# Side-chain substitutions in a minibinder for the ribonuclease P protein

The target is the protein component of ribonuclease P from Gammaproteobacteria.

Target sequence: MTGKRYPRSLRLLTPADFKRVMDGAVFKASQGSFLLLARPSESGNSRIGFIIAKKKVRLAVDRNRIKRCVRDDFRLMNSELPAMDIVFLARQDLSVIDNMTLHDNCRDALRKLARKARQQPSQESPPQPS

Starting binder sequence: SREAEMLMGRHLRAVNDSDERGARRAMAEVKALRRRVRGDRRSYRDVAAYLRVMRPIFHVVFLE

Backbone model:
Amino acid sequence: MTGKRYPRSLRLLTPADFKRVMDGAVFKASQGSFLLLARPSESGNSRIGFIIAKKKVRLAVDRNRIKRCVRDDFRLMNSELPAMDIVFLARQDLSVIDNMTLHDNCRDALRKLARKARQQPSQESPPQPS
Amino acid sequence: SREAEMLMGRHLRAVNDSDERGARRAMAEVKALRRRVRGDRRSYRDVAAYLRVMRPIFHVVFLE
């Protein structure tokens, strides 16, 4: 039985990718223990990258569990969002949160991003009368 | 620039490993690179953008 891997084409992998997202982030969503930073993607595929420091989540098994949960939620929400590049940044020890709560918090943060993306995809000048 | 991108990669690895001294060194090297390219507006802006990203990451991980 072969395991299913998260496709490489859906990952933010290079430092330049992280810089582009974080410097150009148009949408932010916070859930207390983590932050999502996002910008529109022109590729038609949404991508996600992670910053989860050992100081915040000490055990590798927990960091991998968190990545798996978040990737699953991201994949399921992908059809409900415009294509976006997203950085997940851990702010607190997420290892103390069970999978059900992590999924709920992650889905809530992704919904916040979706609402922001639908309301303000780019900044425009107001229409001029006459 | 390729050098700023490599320094960002070192910074991200240091951050994830909770290597505060390594993260500080990477930022210091980007600052030095920014000074070296200050006569080239395009390069300066590019390097400054990397530093603008590195600082908030450092703050969240090591100072919060």

All structures and outcomes described here are computed predictions, not experimental measurements.

1. Once Y50K/F62G/E64K is introduced, the binder is predicted to bind far more weakly than the starting design, which remains the baseline. In the binder's third helix, Y50 rests against target K19, F62 grazes target K55, and E64 forms a salt bridge with target R91. The variant cannot be placed reliably on the target, so its contacts are unknown. Two new lysines facing positive target residues could cause repulsion, and glycine could loosen the helix, but these effects are not separated here.

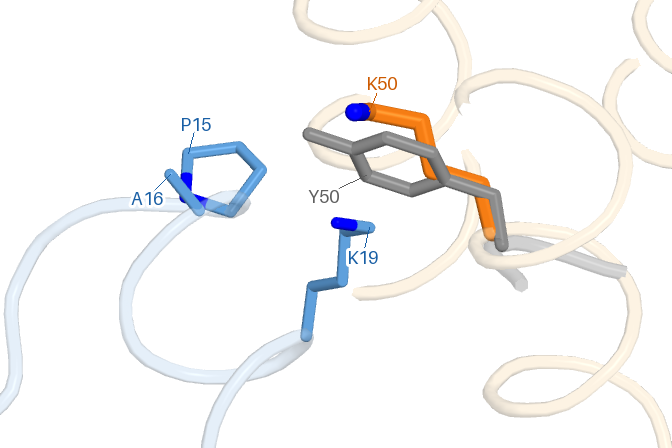
Y50K near target P15, A16 and K19, with the old side chain in gray, the new one in orange and target residues in blue. Dashes in these pictures mark polar contacts in a single prediction; the description keeps to bonds found in a majority of the models.

2. In this design, E5I/M8L/S18Q renders the modelled binder far less sticky toward the target. In the baseline, binder E5 lies against target P15 and A16, M8 also meets P15, and the loop residue S18 hydrogen-bonds to the backbone of target K55. No dependable bound arrangement emerges for the variant. Two separate parts of the interface change together, so the loss cannot be assigned to one substitution, and none is kept.

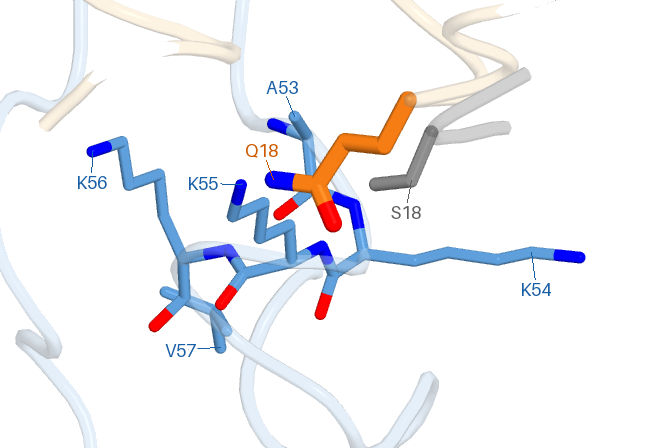
S18Q near target K54, K55 and K56, with the variant laid onto the baseline's pose.

3. With V30A, the computed complex seems more loosely bound, and the baseline stands. Position 30 lies in the binder's second helix, where neither valine nor alanine makes lasting contact with the target. Elsewhere, binder L12 trades target I51 for P15, and target K19 loses binder Y50 while gaining M8. A smaller side chain may alter how the binder's helices settle together, shifting the interface indirectly.

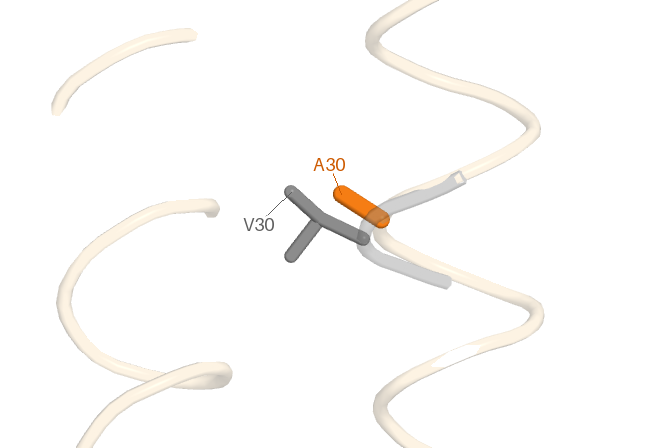
V30A, with no target residue close enough to be drawn.

4. The R13Q/N16E/V30A variant is predicted to engage the target more strongly than the baseline does, and takes its place. Binder positions 13 and 30 have no persistent target contact before or after. At position 16 in the first helix, glutamate gives up asparagine's hydrogen bond to the backbone of target I52 but keeps the backbone-to-backbone bond with target K54. Target A16 gains a backbone hydrogen bond with binder E5 and packing from Y50. Since V30A alone is unfavorable, the benefit probably involves R13Q, N16E or both. Each makes the binder more negative, which may suit this lysine-rich site.

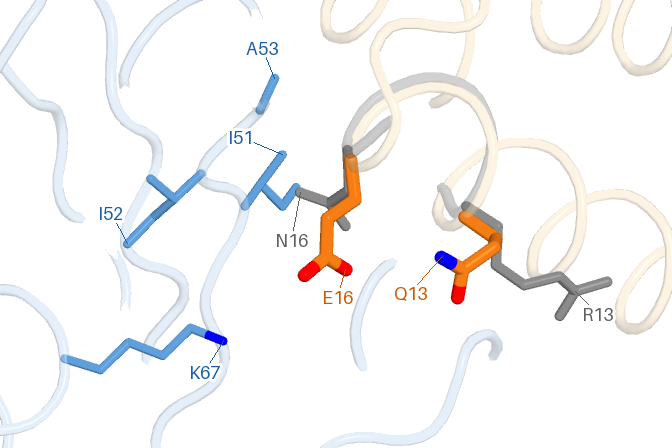
N16E and R13Q with target I51, I52, A53 and K67.

5. For S18G, the predicted change in binding is a decrease from the new baseline, so serine stays. Binder S18 lies against target K55 and hydrogen-bonds to the backbone of target K54 and K55, whereas glycine only brushes them. Among other shifts, binder L12 leaves target I51, and Y50 leaves target A16 and K19. Removing the side chain plausibly costs the loop an anchor while making it more flexible.

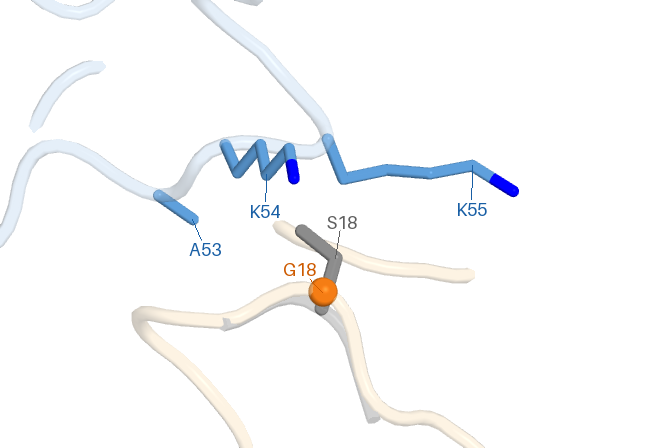
S18G beside target A53, K54 and K55.

6. Taken as a whole, the D46E/V60Y/V61Y variant is expected to bind far less tightly than the baseline, and is set aside. All three positions are in the binder's third helix. E46 loses aspartate's salt bridge with target K19. Both tyrosines hydrogen-bond to the backbone of target A90, and Y61 also bonds to that of I51. However, the backbone bond from binder position 60 to target K56 disappears, as does the packing of binder I57 on target I51. The rings may be too bulky here, whatever new bonds they offer.

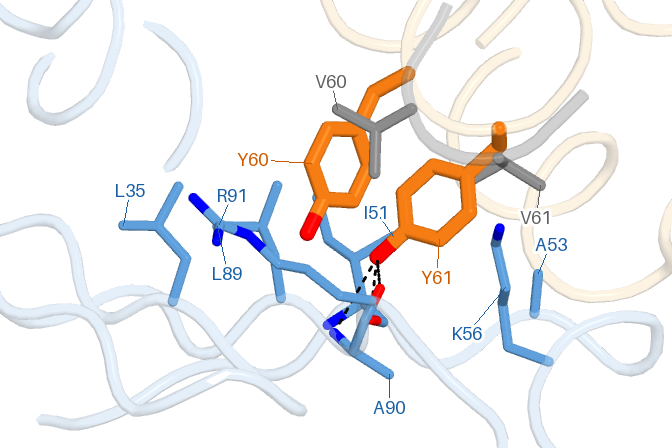
V60Y and V61Y among target I51, A53, K56, L89, A90 and R91.

7. Once V61I is introduced, the design becomes a weaker binder in the prediction, and valine is retained. Binder V61 sits against target A53, and isoleucine keeps that contact while also reaching target K56. In the first helix, however, binder E5 loses its hold on target A16, and L12 parts from target I51. The fit at position 61 may be close enough that one extra methylene group displaces other parts of the binder.

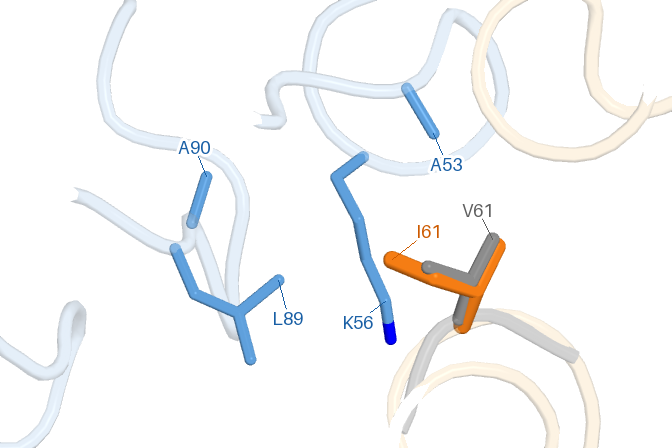
V61I with target A53, K56, L89 and A90.

8. Here V60Y by itself renders the modelled binder far less adherent to the target, and is not kept. Like valine, the tyrosine lies against target L89 and R91 and hydrogen-bonds through its backbone to target K56. Only the contact between binder Y50 and target A16 is lost, which hardly explains so large an effect. The result does suggest that V60Y could account for much of the loss in design 6.

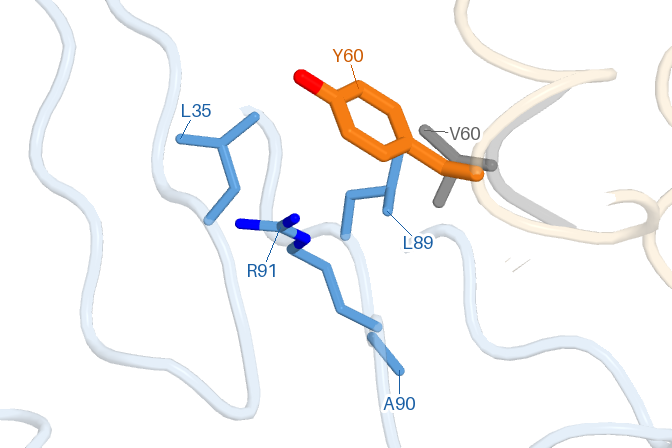
V60Y beside target L35, L89, A90 and R91.

9. With Y50Q, the predicted complex seems far more loosely bound, leaving the baseline unchanged. Binder Y50 lies across target A16 and K19, while the glutamine variant has no trustworthy docked structure. An aromatic ring offers a broad surface to an alanine methyl group and to the hydrocarbon stem of a lysine, and flexible, polar glutamine probably cannot replace it. The loss of this ring may also have contributed in design 1.

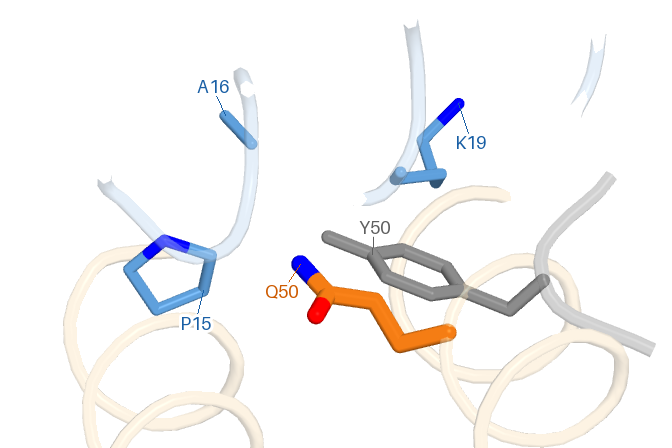
Y50Q near target P15, A16 and K19.

10. The P56F variant is computed to engage the target more strongly than the baseline does, and is carried forward as the new baseline. Binder P56, in the third helix, has no sustained contact with the target. Phenylalanine reaches target M22, L35 and L89, with no contact lost elsewhere. Covering this hydrophobic patch is the likely source of the gain. Replacing proline also restores a backbone NH group, which may steady the helix.

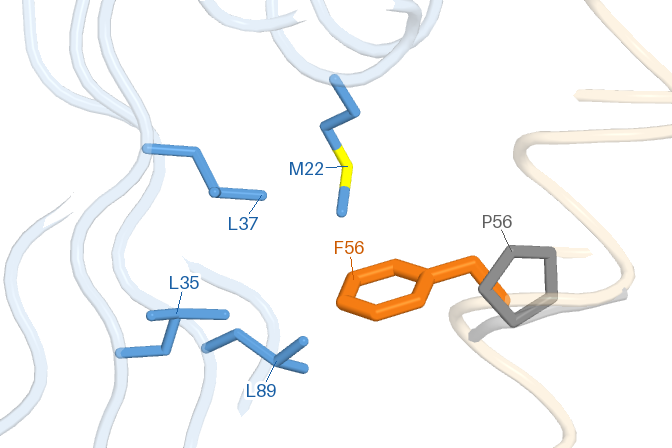
P56F with target M22, L35, L37 and L89.

11. For D46E, the predicted change in binding is essentially none, and aspartate stays. Binder D46 forms a salt bridge with target K19, whereas the longer glutamate makes only glancing contact. This ion pair may contribute little, as is common when water competes for the charges, or a negative charge nearby may be enough.

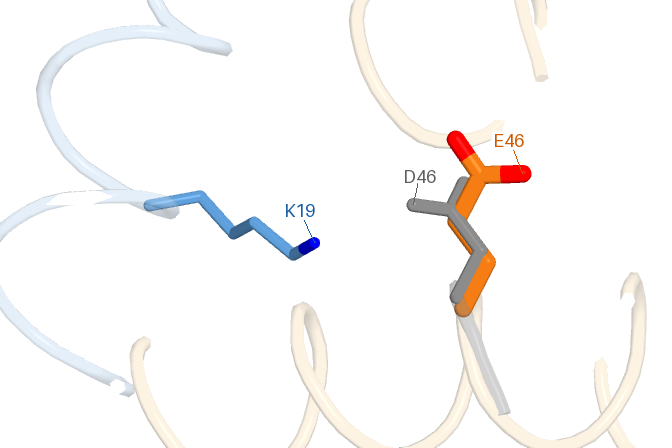
D46E beside target K19.

12. Taken alone, the D17Q variant is expected to bind about as tightly as the baseline, and is not adopted. Binder D17, at the end of the first helix, forms a salt bridge with target K54 in the starting design but scarcely meets it in the current baseline. Glutamine is similarly peripheral, so there appears to be little interaction left to lose by removing the charge.

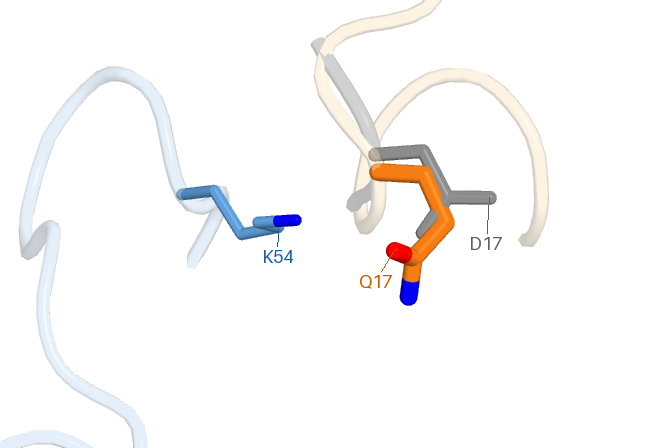
D17Q beside target K54.

13. Once S18D is introduced, predicted binding becomes neither appreciably tighter nor weaker, and the baseline holds. Aspartate gives up serine's hydrogen bond to the backbone of target K55, but lies against target K54 and K55 and forms a salt bridge with target R58. Binder V61 also gains contact with K55. The exchanges seem to balance: unlike glycine, aspartate gives the loop another way to hold this basic segment.

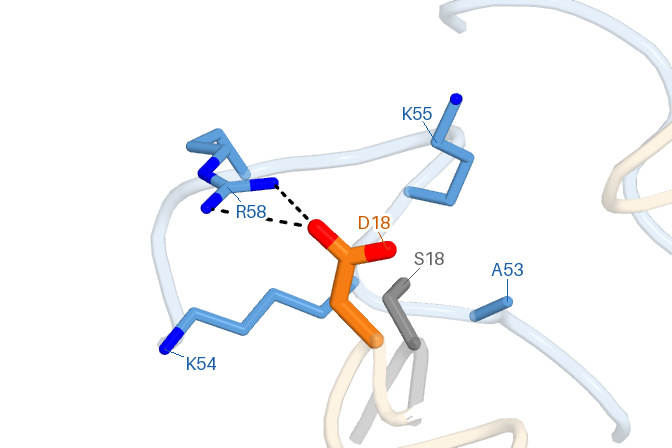
S18D with target A53, K54, K55 and R58.

14. In this design, A49E renders the modelled binder no more or less sticky toward the target, so alanine remains. Binder A49, in the third helix, touches target K19 and D23. Glutamate preserves both contacts and adds a salt bridge with K19, but also brings its negative charge close to D23. Attraction to one neighbor is plausibly offset by repulsion from the other.

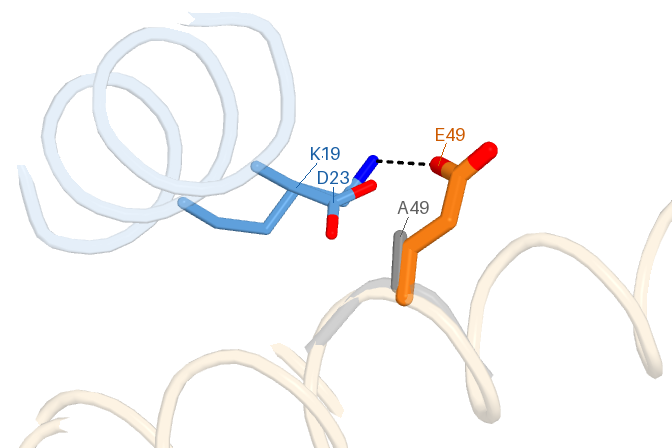
A49E beside target K19 and D23.

15. With M8K/D17E/E64I, the computed complex seems far more loosely bound, and none of the three is kept. In the baseline, binder M8 rests on target P15, D17 skims target K54, and E64 pairs with target R91. The variant's placement is too uncertain to assign contacts. Lysine puts a charge at a nonpolar contact, and isoleucine cannot form the salt bridge. Either could be costly, but neither is tested alone.

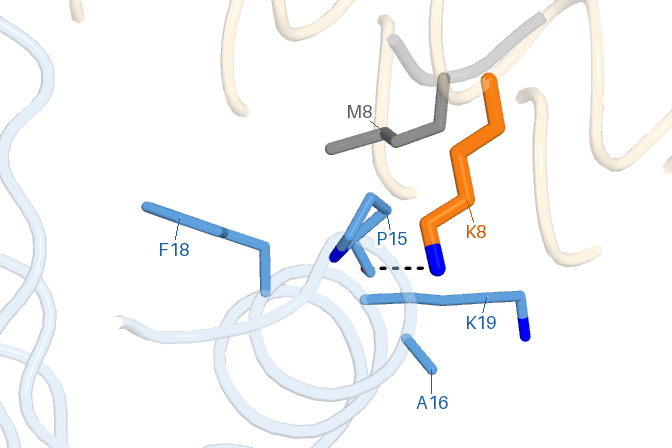
M8K near target P15, A16, F18 and K19.

16. The S18N/S43L/F62W variant is predicted to engage the target about as strongly as the baseline, which it does not replace. Binder N18 lies against target K54 and K55 without serine's hydrogen bond, W62 meets K55 as phenylalanine does, and position 43 in the third helix stays out of the interface. Binder V15 and V61 gain contacts with target A53 and K55, respectively, while E16 loses its backbone bond with K54. Added packing may compensate for the lost hydrogen bonds.

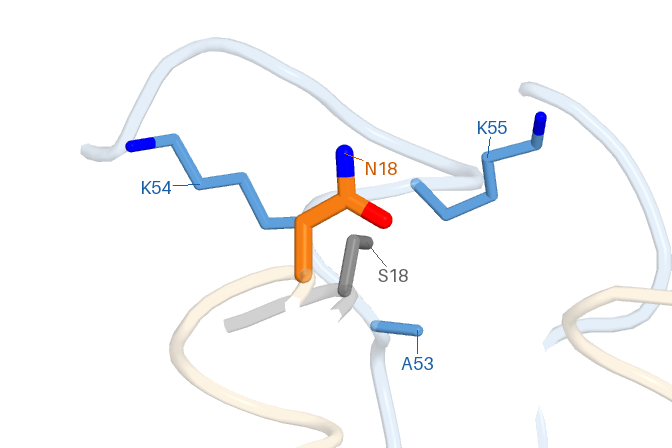
S18N beside target A53, K54 and K55.

17. For E16Y/F56V/F62Q, the computed change in binding is a decrease, and the baseline is retained. Binder Y16 keeps the backbone bond with target K54, adds a bond to the backbone of target F50, and lies against target I51. However, binder V56 only grazes target M22 and no longer reaches L35 or L89, while Q62 loses target K55. Binder Y50, V60 and E64 also lose their links to target A16, K56 and R91, respectively. Uncovering the hydrophobic patch is a plausible cause given design 10, although F56V is not isolated here.

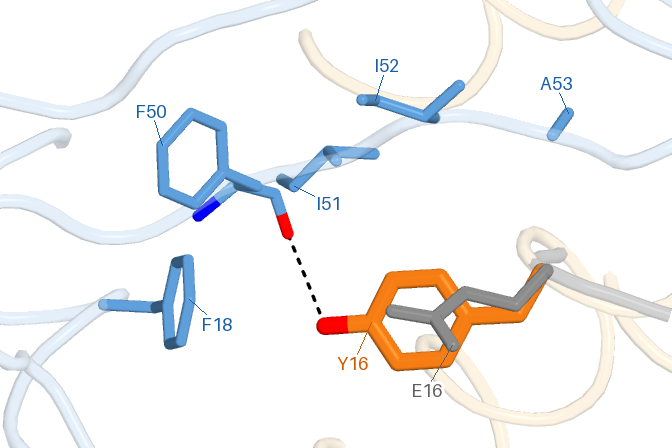
E16Y among target F18, F50, I51, I52 and A53.

18. Taken alone, the V60L variant may well bind as tightly as the baseline, according to the prediction, and valine stays. Leucine keeps contact with target L89 but loses the packing against target R91 and the backbone hydrogen bond to target K56. Binder F56 also parts from target L89, and V61 from target A53. The contacts do not explain why these losses cost so little.

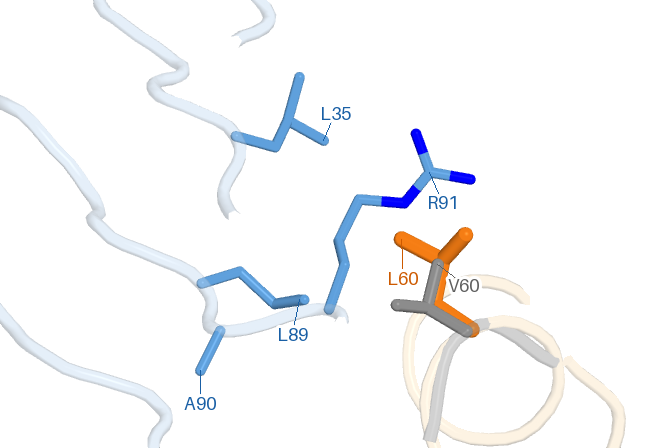
V60L with target L35, L89, A90 and R91.

19. Once V60K is introduced, the design is predicted to be neither a tighter nor a weaker binder, and the baseline stands. The same contacts are lost as with leucine, while binder F56 gains target L37. Lysine still lies against target L89, although its charge comes close to target R91. Its hydrocarbon stem may stand in for an aliphatic residue, and its flexibility may allow a fit that the rigid tyrosine ring does not.

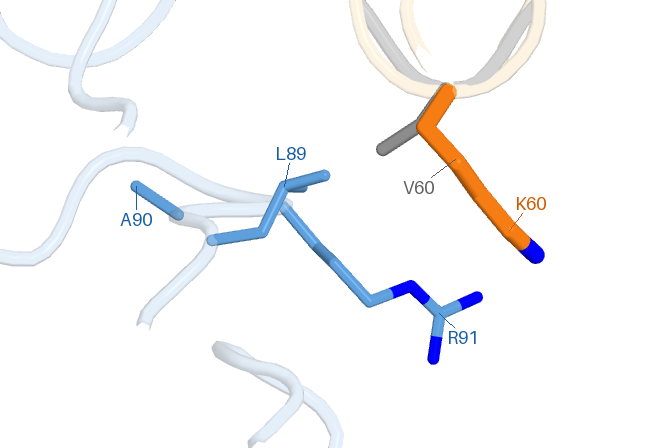
V60K beside target L89, A90 and R91.

The best design overall is design 10, which carries R13Q/N16E/V30A/P56F and is predicted to bind far better than the starting design, with a confidently modelled interface.

Final binder sequence: SREAEMLMGRHLQAVEDSDERGARRAMAEAKALRRRVRGDRRSYRDVAAYLRVMRFIFHVVFLE

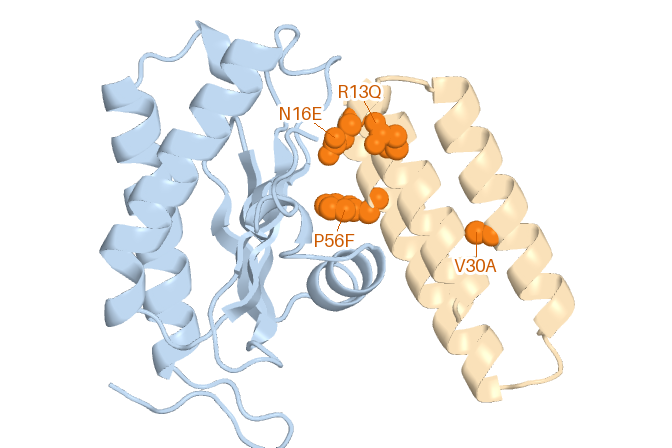
The whole final complex, with the target in pale blue, the binder in pale orange and the side chains that differ from the start as orange spheres.

Against this target, the predictions favor a binder that covers nonpolar surface with its first and third helices. The clearest preferences are for two aromatic residues: binder F56 over target M22, L35 and L89, and binder Y50 across target A16 and K19. Binder L12, V53 and I57 extend this surface over target F18, M22 and I51, although they are never varied. The contact between L12 and target I51 disappears with three separate unfavorable substitutions, which suggests that it is worth preserving.

Size appears to matter near the end of the third helix. The predictions favor valine over isoleucine at binder position 61, and accept valine, leucine or lysine at position 60. In the loop, binder position 18 suits a small polar side chain, such as serine or aspartate, that can engage the target around K54 and K55.

Among the polar positions, the predictions favor binder Q13 and E16, tested only together and with A30, but individual salt bridges are a poor guide. Gaining one at binder position 18 or 49, or losing one at 46, leaves predicted binding about the same. The substitutions to avoid are tyrosine at 60, loss of the ring at 50 and, less severely, glycine at 18, isoleucine at 61 and V30A on its own. Binder M8 and E64 are replaced only within strongly unfavorable combinations, so the cautious choice is to keep a nonpolar side chain against target P15 and an acidic one beside target R91.